The target is a DinB-like domain-containing protein from Dyadobacter.

Target sequence: MDRTQLLDALDQTERDFSTLLAAFQPAQVNVVPFEGSWTAGQVAEHILMAESGIPETLLGSTTETQRPVGQYVPVIESIFLDFSAKYEAPEFIIPSDGPHNQQELLEAFTAERAEIRRIAAEEDLSLTCTDFEFPQIALLTRWEWLQFVLCHSIRHTRQLRNIFEKVTAQEEAL

Starting minibinder sequence: QRRAKNYRQFYIAYGDEVVVFLIRKDGGERRRVSLLLNAESARELRAAFAADDDAVDAFIERERQ

The two are predicted to dock like this:
Amino acid sequence: MDRTQLLDALDQTERDFSTLLAAFQPAQVNVVPFEGSWTAGQVAEHILMAESGIPETLLGSTTETQRPVGQYVPVIESIFLDFSAKYEAPEFIIPSDGPHNQQELLEAFTAERAEIRRIAAEEDLSLTCTDFEFPQIALLTRWEWLQFVLCHSIRHTRQLRNIFEKVTAQEEAL
Amino acid sequence: QRRAKNYRQFYIAYGDEVVVFLIRKDGGERRRVSLLLNAESARELRAAFAADDDAVDAFIERERQ
């Protein structure tokens, strides 16, 4: 993958998530599709919470990389693109304070992605970001942090699609 | 109604755990910490955020030891 392919992937993952979230009726965004599941609004809030720290991390303190720039991309992919793994602890992630507004979530997500894309287009992606270590992995390069953004949003777009299908099926059964 | 007002966080689900990145900004001092938390520790952090900044500081010190 090169910079052009990365930018295209950022655009595609942004479009995929945004189009899917926009396909919900506004009230459906706050429907729990089954016991133990997040709502669509909660999934969107989670992506926003995860991505909101990325611009600061990318533009923070950096150093010259002393390893292959993408060395940990396979590890990142193995964590987030293994769809056989169960994640069973949404209740211990930061609580949502109430009904989510679909339009506010869409606007915040696209604004955040525009900033991430600008950094991905303009900065030296080979540098190592030193403000935060990803626990049990490393201090990541800008390239690796952007691969995390891709993989994380791919995983949660799949989750959002499953929620959409269940919410839509419930409407048809009534 | 207390809460940790000078901390900002972002987090990532990571298997059965959560990666949390914590940033404290008050005055000229800046604190940046990354933690890997199990479910029990994540609940403790949530409770610390509901209390105050000192509770979050104490939580971080316990986890980093």

Every structure and every effect on binding described here is a computed estimate, and none has been measured.

## Mutant 1

Problem: The starting design is the first running best. Its Leu36, on the third strand, rests against the target's Pro135 and Gln136. Label the Leu36Gly mutant as a predicted gain, loss or neutral for binding.

Solution: A predicted loss. The mutant cannot be placed reliably on the target. Glycine has no side chain to cover the proline ring and makes a strand more flexible, either of which could explain the result. Leu36 stays.

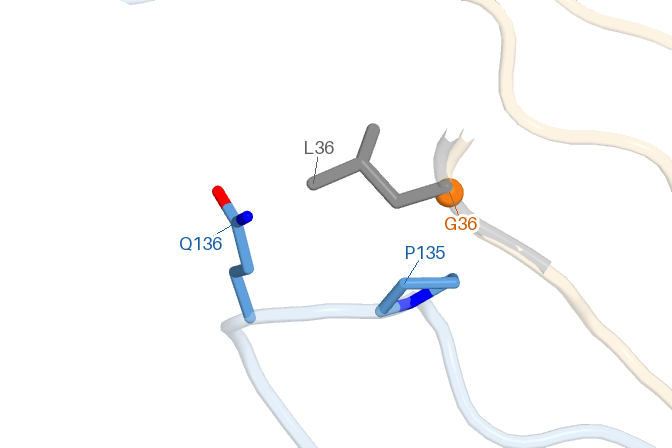
Leu36Gly beside the target's Pro135 and Gln136, with the old side chain gray, the new one orange and the target's residues blue, as in all the close-ups. The close-ups each come from a single predicted structure, whose polar contacts are dashed; the description keeps to bonds found in a majority of the models.

## Mutant 2

Problem: Val33, on the binder's third strand, only grazes the target's Phe132. Is Val33Ile predicted to enhance binding?

Solution: No, predicted binding is essentially unaltered. Isoleucine makes the same glancing contact, so its extra carbon apparently finds nothing to fill. The edit is not kept.

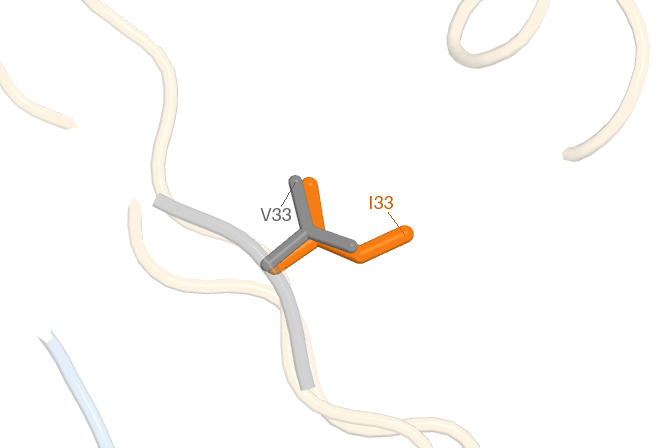
Val33Ile on the binder, with no target residue near enough to be drawn.

## Mutant 3

Problem: The binder's Tyr14, on the first strand, lies against the target's Ile79 and Phe134. On the second strand, Phe21 meets the target's Phe132 and Trp145, while Leu22 just brushes Phe132. How do Tyr14Ile, Phe21Ser and Leu22Ala together affect predicted recognition of the target?

Solution: Predicted recognition suffers badly, and no dependable binding arrangement emerges. Replacing a ring that sits among aromatic residues with a small, polar serine is a plausible cause, but this mutant cannot separate the three edits. The starting design remains the running best.

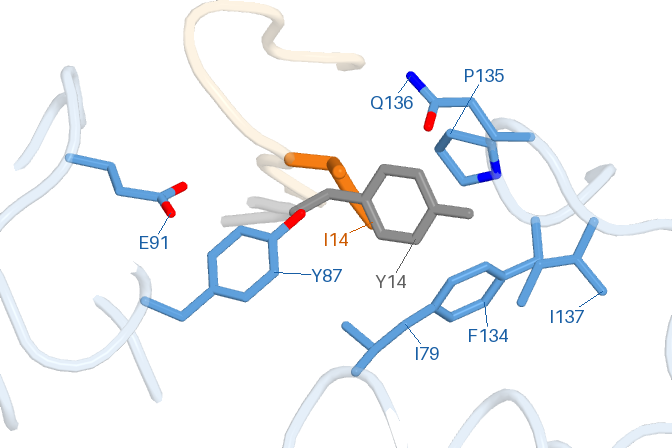
Tyr14Ile, one of the three edits, near the target's Ile79, Tyr87, Phe134 and Pro135.

## Mutant 4

Problem: Now Tyr14Ile is made alone, replacing the binder's ring that touches the target's Ile79 and Phe134. Does the modelled binder become less sticky toward the target?

Solution: No, it is predicted to become stickier. Ile14 keeps both contacts and adds the target's Phe80, suggesting that a compact aliphatic side chain fits this greasy patch better than tyrosine does. Elsewhere, the binder's Phe21 picks up the target's Pro135, while its Tyr11, Leu36 and Ala42 lose touch with the target's Ile93, Pro135 and Phe92, respectively.

This mutant becomes the running best. It also points to Phe21Ser, Leu22Ala or both as the trouble in mutant 3.

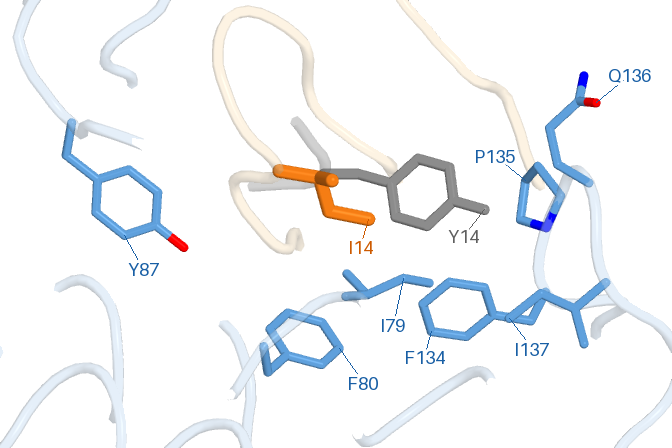
Tyr14Ile with the target's Ile79, Phe80 and Phe134 among the surrounding residues.

## Mutant 5

Problem: Tyr11, on the binder's first strand, nestles against the target's His46, Met49 and Ile94. Is Tyr11Asp likely to harm predicted binding?

Solution: Yes, it is predicted to be harmful. Asp11 only skims the target's His46, Met49, Ala50 and Ile93, and a regained contact between the binder's Ala42 and the target's Phe92 does not compensate. A short, charged side chain probably cannot cover this largely nonpolar surface as the ring does. Tyr11 stays.

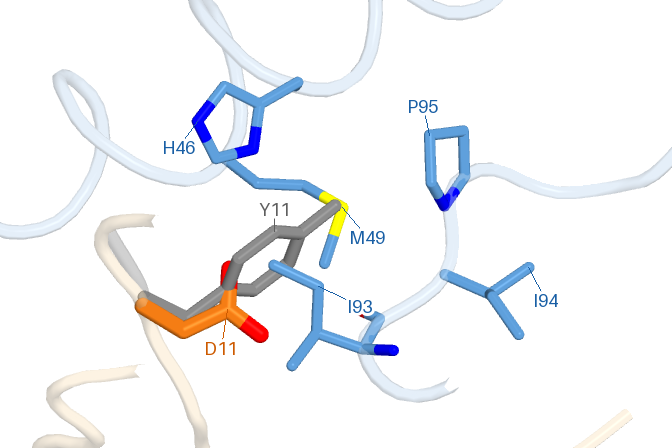
Tyr11Asp beside the target's His46, Met49, Ile93 and Ile94.

## Mutant 6

Problem: In the running best, Gln9 on the first strand makes only faint contact with the target's Met49 and Ile94. Classify Gln9Arg as a predicted gain, loss or neutral.

Solution: Neutral, by prediction. Arg9 grazes only the target's Met49, and the binder's Ala42 again settles against the target's Phe92. The new positive charge forms no salt bridge to the target, so one peripheral polar residue seems about as useful as the other. The edit is dropped.

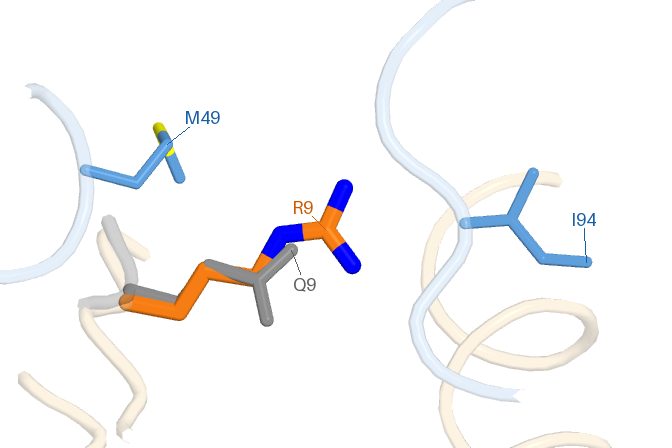
Gln9Arg near the target's Met49 and Ile94.

## Mutant 7

Problem: The binder's Tyr11 covers the target's His46, Met49 and Ile94. Its Asp16 sits in a loop without lasting target contact, and its Ile23, on the second strand, leans on the target's Phe132. Do Tyr11Leu, Asp16Ser and Ile23Arg together enhance predicted binding?

Solution: No, they greatly reduce predicted binding, leaving no trustworthy model of the complex. Leucine may cover too little of the surface under the tyrosine, and arginine brings a charge to a hydrophobic contact. The loop edit could also affect the fold, so none can be singled out. All three are discarded.

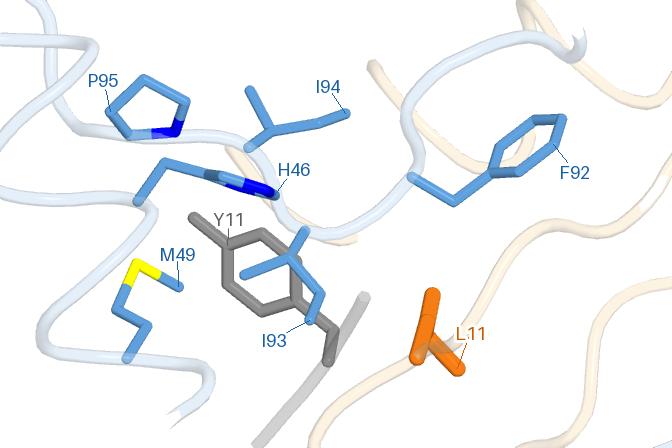
Tyr11Leu, one of the three edits, near the target's His46, Met49, Ile93 and Ile94.

## Mutant 8

Problem: Ile14, on the first strand of the running best, contacts the target's Ile79, Phe80 and Phe134. What does Ile14Leu do to predicted recognition?

Solution: Predicted recognition looks essentially the same. Of those three target residues, Leu14 holds only Phe80, while the binder's Leu36 regains the target's Pro135. Both aliphatic isomers reach Phe80, which may matter more than their exact branching. Ile14 is retained.

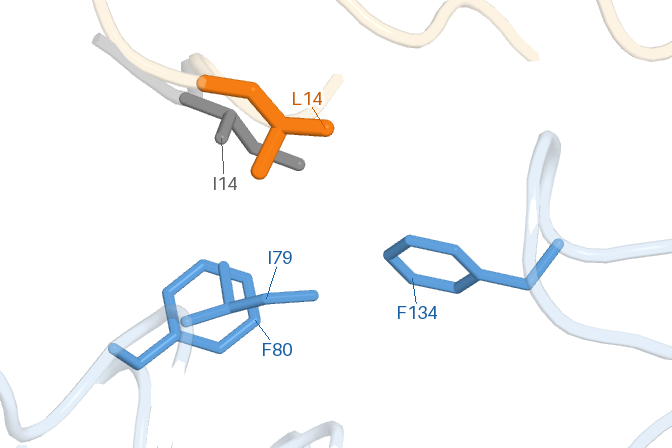
Ile14Leu facing the target's Ile79, Phe80 and Phe134.

## Mutant 9

Problem: Arg32, on the binder's third strand, forms salt bridges with the target's Glu56 and Asp131 and lies against Asp131 and Phe132. With Arg32Thr, is the binder expected to become less sticky?

Solution: No, it is expected to become stickier. Thr32 gives up the salt bridges but still sits against the target's Asp131 and Phe132, and it forms a hydrogen bond to the Asp131 backbone. The binder's Arg30 takes over the pairing with Asp131, and its Leu36 regains the target's Pro135.

Threonine is well suited to strands, and one arginine may be enough to serve both acidic residues. Arg32Thr joins Tyr14Ile in the running best.

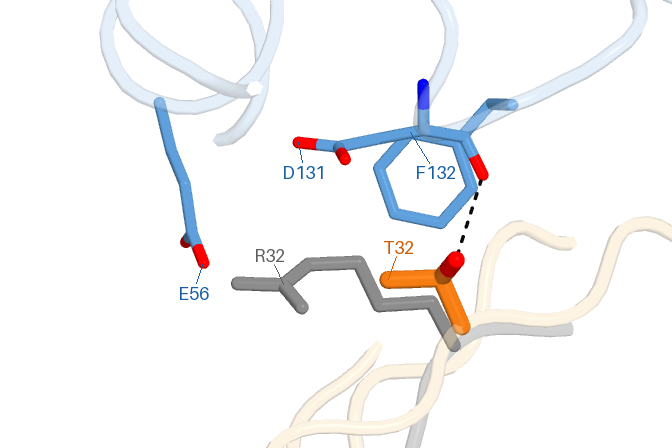
Arg32Thr beside the target's Glu56, Asp131 and Phe132.

## Mutant 10

Problem: Phe21, on the binder's second strand, is now surrounded by the target's Phe132, Phe134, Pro135 and Trp145. Is Phe21Leu likely to be harmful to predicted binding?

Solution: Yes, it is predicted to be very harmful, and the binder finds no convincing position on the target. Leucine is hydrophobic but smaller and not flat, so it probably cannot replace a ring within this aromatic cluster. Phe21 stays.

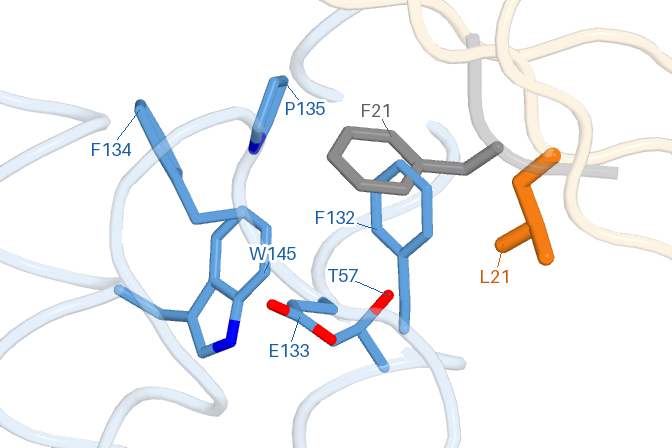
Phe21Leu among the target's Phe132, Phe134, Pro135 and Trp145.

## Mutant 11

Problem: Phe21Ile replaces the same binder ring, which touches the target's Phe132, Phe134, Pro135 and Trp145. Is the predicted effect a gain, a loss or neutral?

Solution: A large predicted loss, again without a reliable bound structure. Isoleucine favors strands, yet it fares as poorly as leucine. Hydrophobicity alone appears insufficient here, and the running best is unchanged.

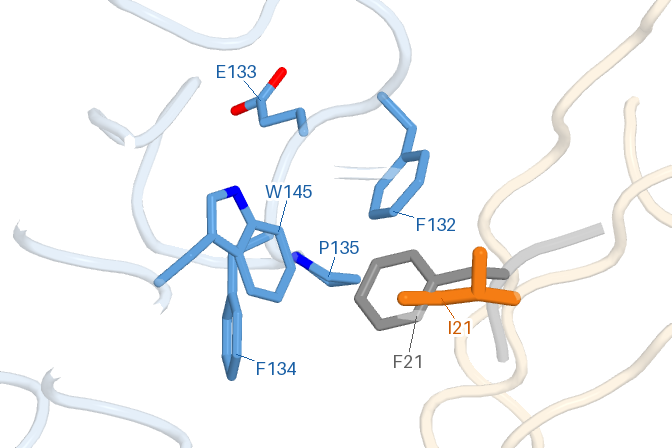
Phe21Ile with the target's Phe132, Phe134, Pro135 and Trp145.

## Mutant 12

Problem: The binder's Phe10, on the first strand, lies over the target's Gly53 and Phe132. Its Phe21 sits in the aromatic cluster, and its Arg30, on the third strand, pairs with the target's Glu56 and Asp131. Do Phe10Lys, Phe21Tyr and Arg30Lys together strengthen predicted binding?

Solution: No, predicted binding falls sharply, and the mutant's placement is uncertain. Lys10 could bring a charge into a nonpolar site, Tyr21 adds a hydroxyl that may not fit, and Lys30 may span two acids less well than arginine. Their individual effects remain unknown, and none is kept.

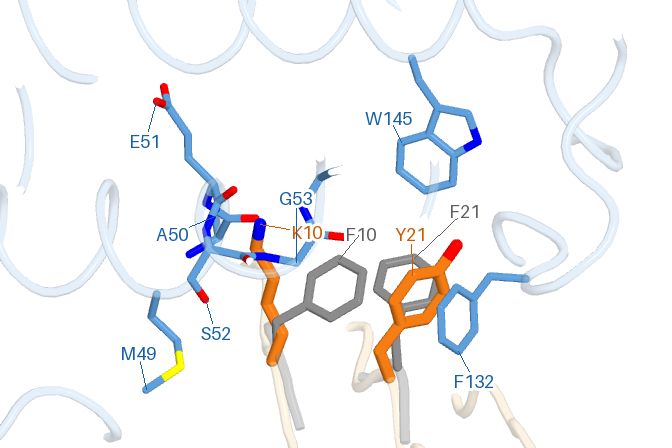
Phe10Lys and Phe21Tyr, laid onto the earlier design's pose, near the target's Met49, Gly53, Phe132 and Trp145.

## Mutant 13

Problem: The binder's Arg30 makes salt bridges from the third strand to the target's Glu56 and Asp131. How does Arg30Ser alone affect predicted recognition?

Solution: Predicted recognition suffers. Ser30 has no persistent contact with the target, presumably because it lacks both the reach and the charge. With threonine already at binder position 32, no arginine is left at either position to pair with these acids. Arg30 stays.

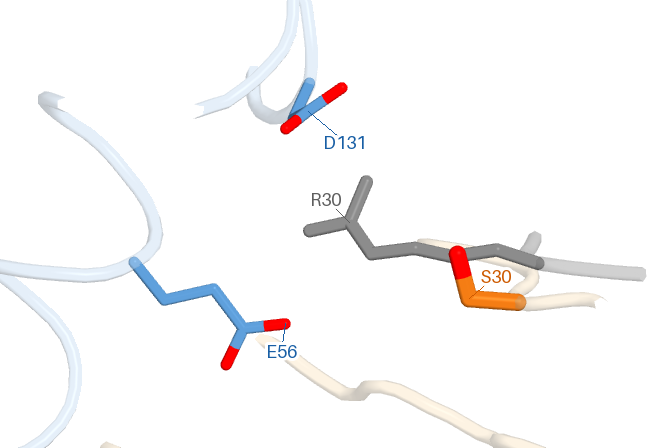
Arg30Ser opposite the target's Glu56 and Asp131.

## Mutant 14

Problem: Arg8, on the binder's first strand, forms a salt bridge with the target's Glu56. In the binder's first helix, Ala42 currently has no stable target contact, and Arg43 rests on the target's Phe92. Do Arg8Gly, Ala42Arg and Arg43Phe together make the modelled binder less sticky?

Solution: Yes, it is predicted to be far less sticky, with no credible docked arrangement. Glycine removes a charge pair and may loosen the strand, while the helix edits could crowd the target's loop around Phe92. These possibilities cannot be told apart, and all three edits are dropped.

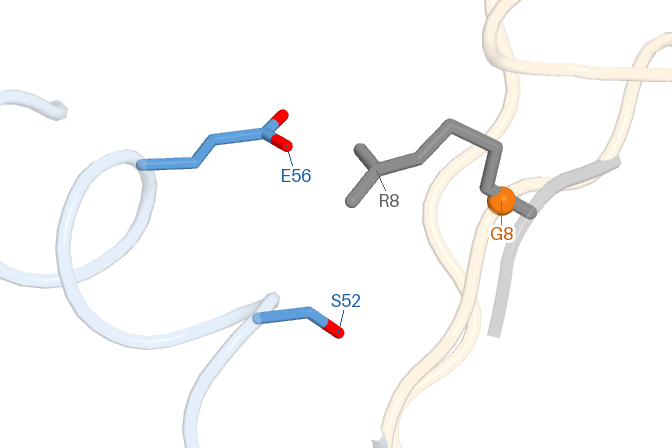
Arg8Gly, one of the three edits, laid onto the earlier design's pose beside the target's Ser52 and Glu56.

## Mutant 15

Problem: Phe10, on the binder's first strand, touches the target's Gly53 and Phe132. Is Phe10Leu expected to harm binding?

Solution: Yes, severe harm is expected. Leu10 contacts the target's Ala50 in place of both partners. The binder's Ile23 now meets the target's Glu56, and its Lys25 forms a salt bridge to that residue, but these additions do not make up the loss.

Glycine leaves an open patch on the target's helix, and a broad ring can probably cover it while also reaching Phe132. Phe10 stays.

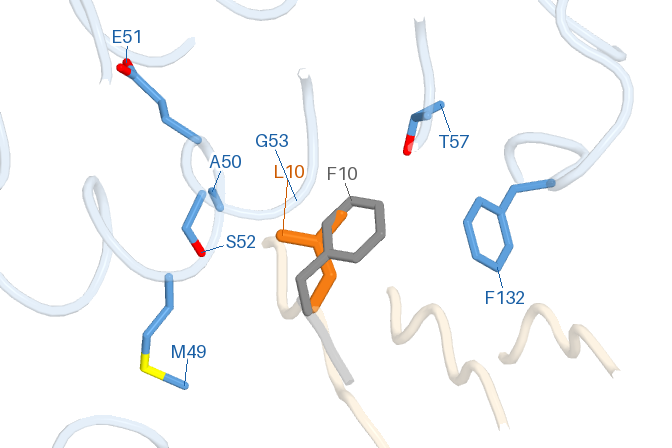
Phe10Leu near the target's Ala50, Gly53 and Phe132.

## Mutant 16

Problem: The binder's Phe21 remains in contact with the target's Phe132, Phe134, Pro135 and Trp145. Label Phe21Asn as a predicted gain, loss or neutral.

Solution: A large predicted loss, with no well-defined complex. Asparagine's amide is flat but small and polar. Taken with leucine and isoleucine, this suggests that the site needs both the breadth and the nonpolar surface of phenylalanine. The edit is not kept.

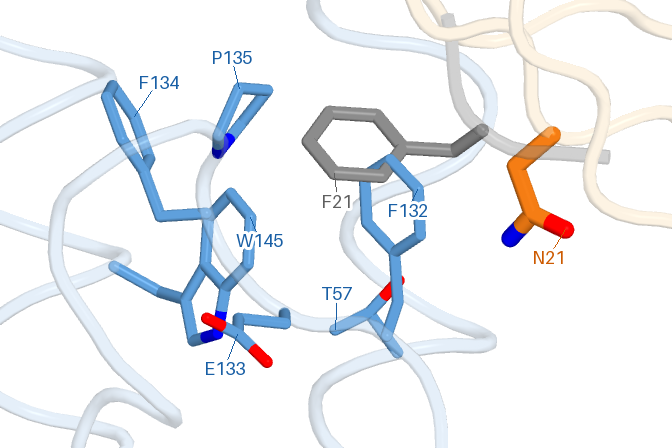
Phe21Asn amid the target's Phe132, Phe134, Pro135 and Trp145.

## Mutant 17

Problem: Ala13, on the binder's first strand, lightly touches the target's Trp38, His46 and Phe80. The binder's Arg46, in its first helix, grazes the target's Phe92, and its Glu63, in the second helix, has no lasting target contact. Do Ala13Ile, Arg46Glu and Glu63Met together enhance predicted binding?

Solution: Yes, they enhance predicted binding. Ile13 sits firmly against the target's Trp38 and His46, while the binder's Glu46 still only grazes the target and Met63 stays clear of it. The binder's Phe10 gains the target's Met49, and its Arg43 loses the target's Phe92.

Filling the space beside two target rings is a plausible explanation, but Ala13Ile is not tested alone, so the credit belongs to the set. All three edits enter the running best.

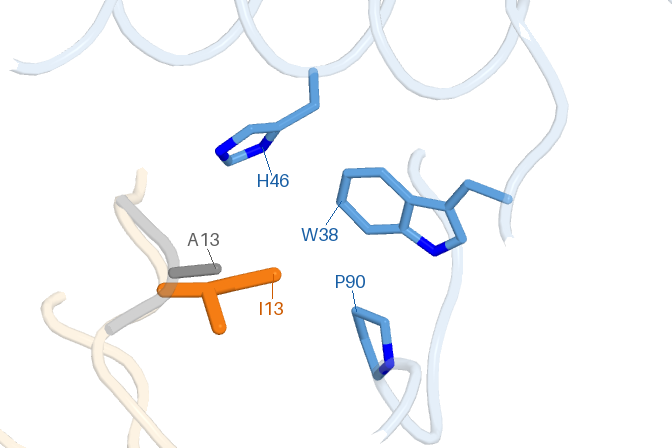
Ala13Ile, one of the three edits, beside the target's Trp38, His46 and Pro90.

## What the predictions favor

Mutant 17 is the overall best, carrying Ala13Ile, Tyr14Ile, Arg32Thr, Arg46Glu and Glu63Met. It is predicted to bind far better than the starting design, and its interface is modelled with confidence.

Final sequence: QRRAKNYRQFYIIIGDEVVVFLIRKDGGERRTVSLLLNAESARELEAAFAADDDAVDAFIERMRQ

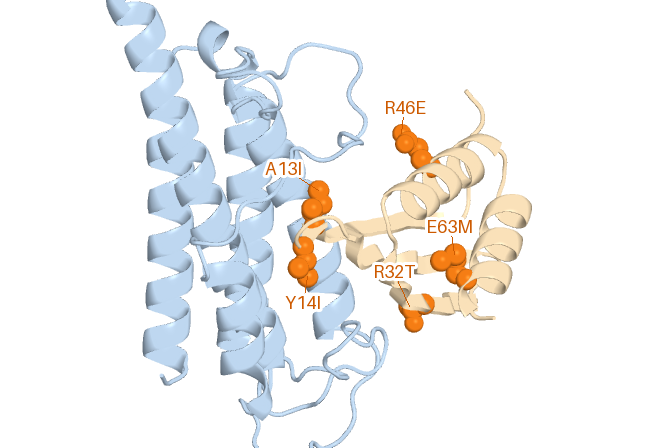
The whole final complex, with the target pale blue, the binder pale orange and the side chains that differ from the start as orange spheres.

The predictions favor a hydrophobic strand face anchored by aromatic rings. Binder position 21 wants phenylalanine among the target's Phe132, Phe134, Pro135 and Trp145, and position 10 wants it across Met49, Gly53 and Phe132. Tyrosine suits position 11, against the target's His46, Met49 and Ile94.

Aliphatic side chains are favored around these rings: isoleucine or leucine at binder position 14 by the target's Phe80, and leucine at 36 by Pro135 and Gln136. Isoleucine at 13, by the target's Trp38 and His46, is promising but supported only in combination. The binder's Ile12 also contacts the target's Phe80, Phe134 and Phe148, though it is never varied.

At the polar edge, the predictions favor arginine at binder position 30 for the target's Glu56 and Asp131, with threonine at 32 hydrogen bonding to the Asp131 backbone. The binder's Arg8 also pairs with Glu56, but its contribution is not isolated.

The modest edits tried at binder positions 9 and 33 make little predicted difference. The changes to avoid are smaller side chains at 10 or 21, even hydrophobic ones, along with aspartate at 11, glycine at 36 and loss of the arginine at 30.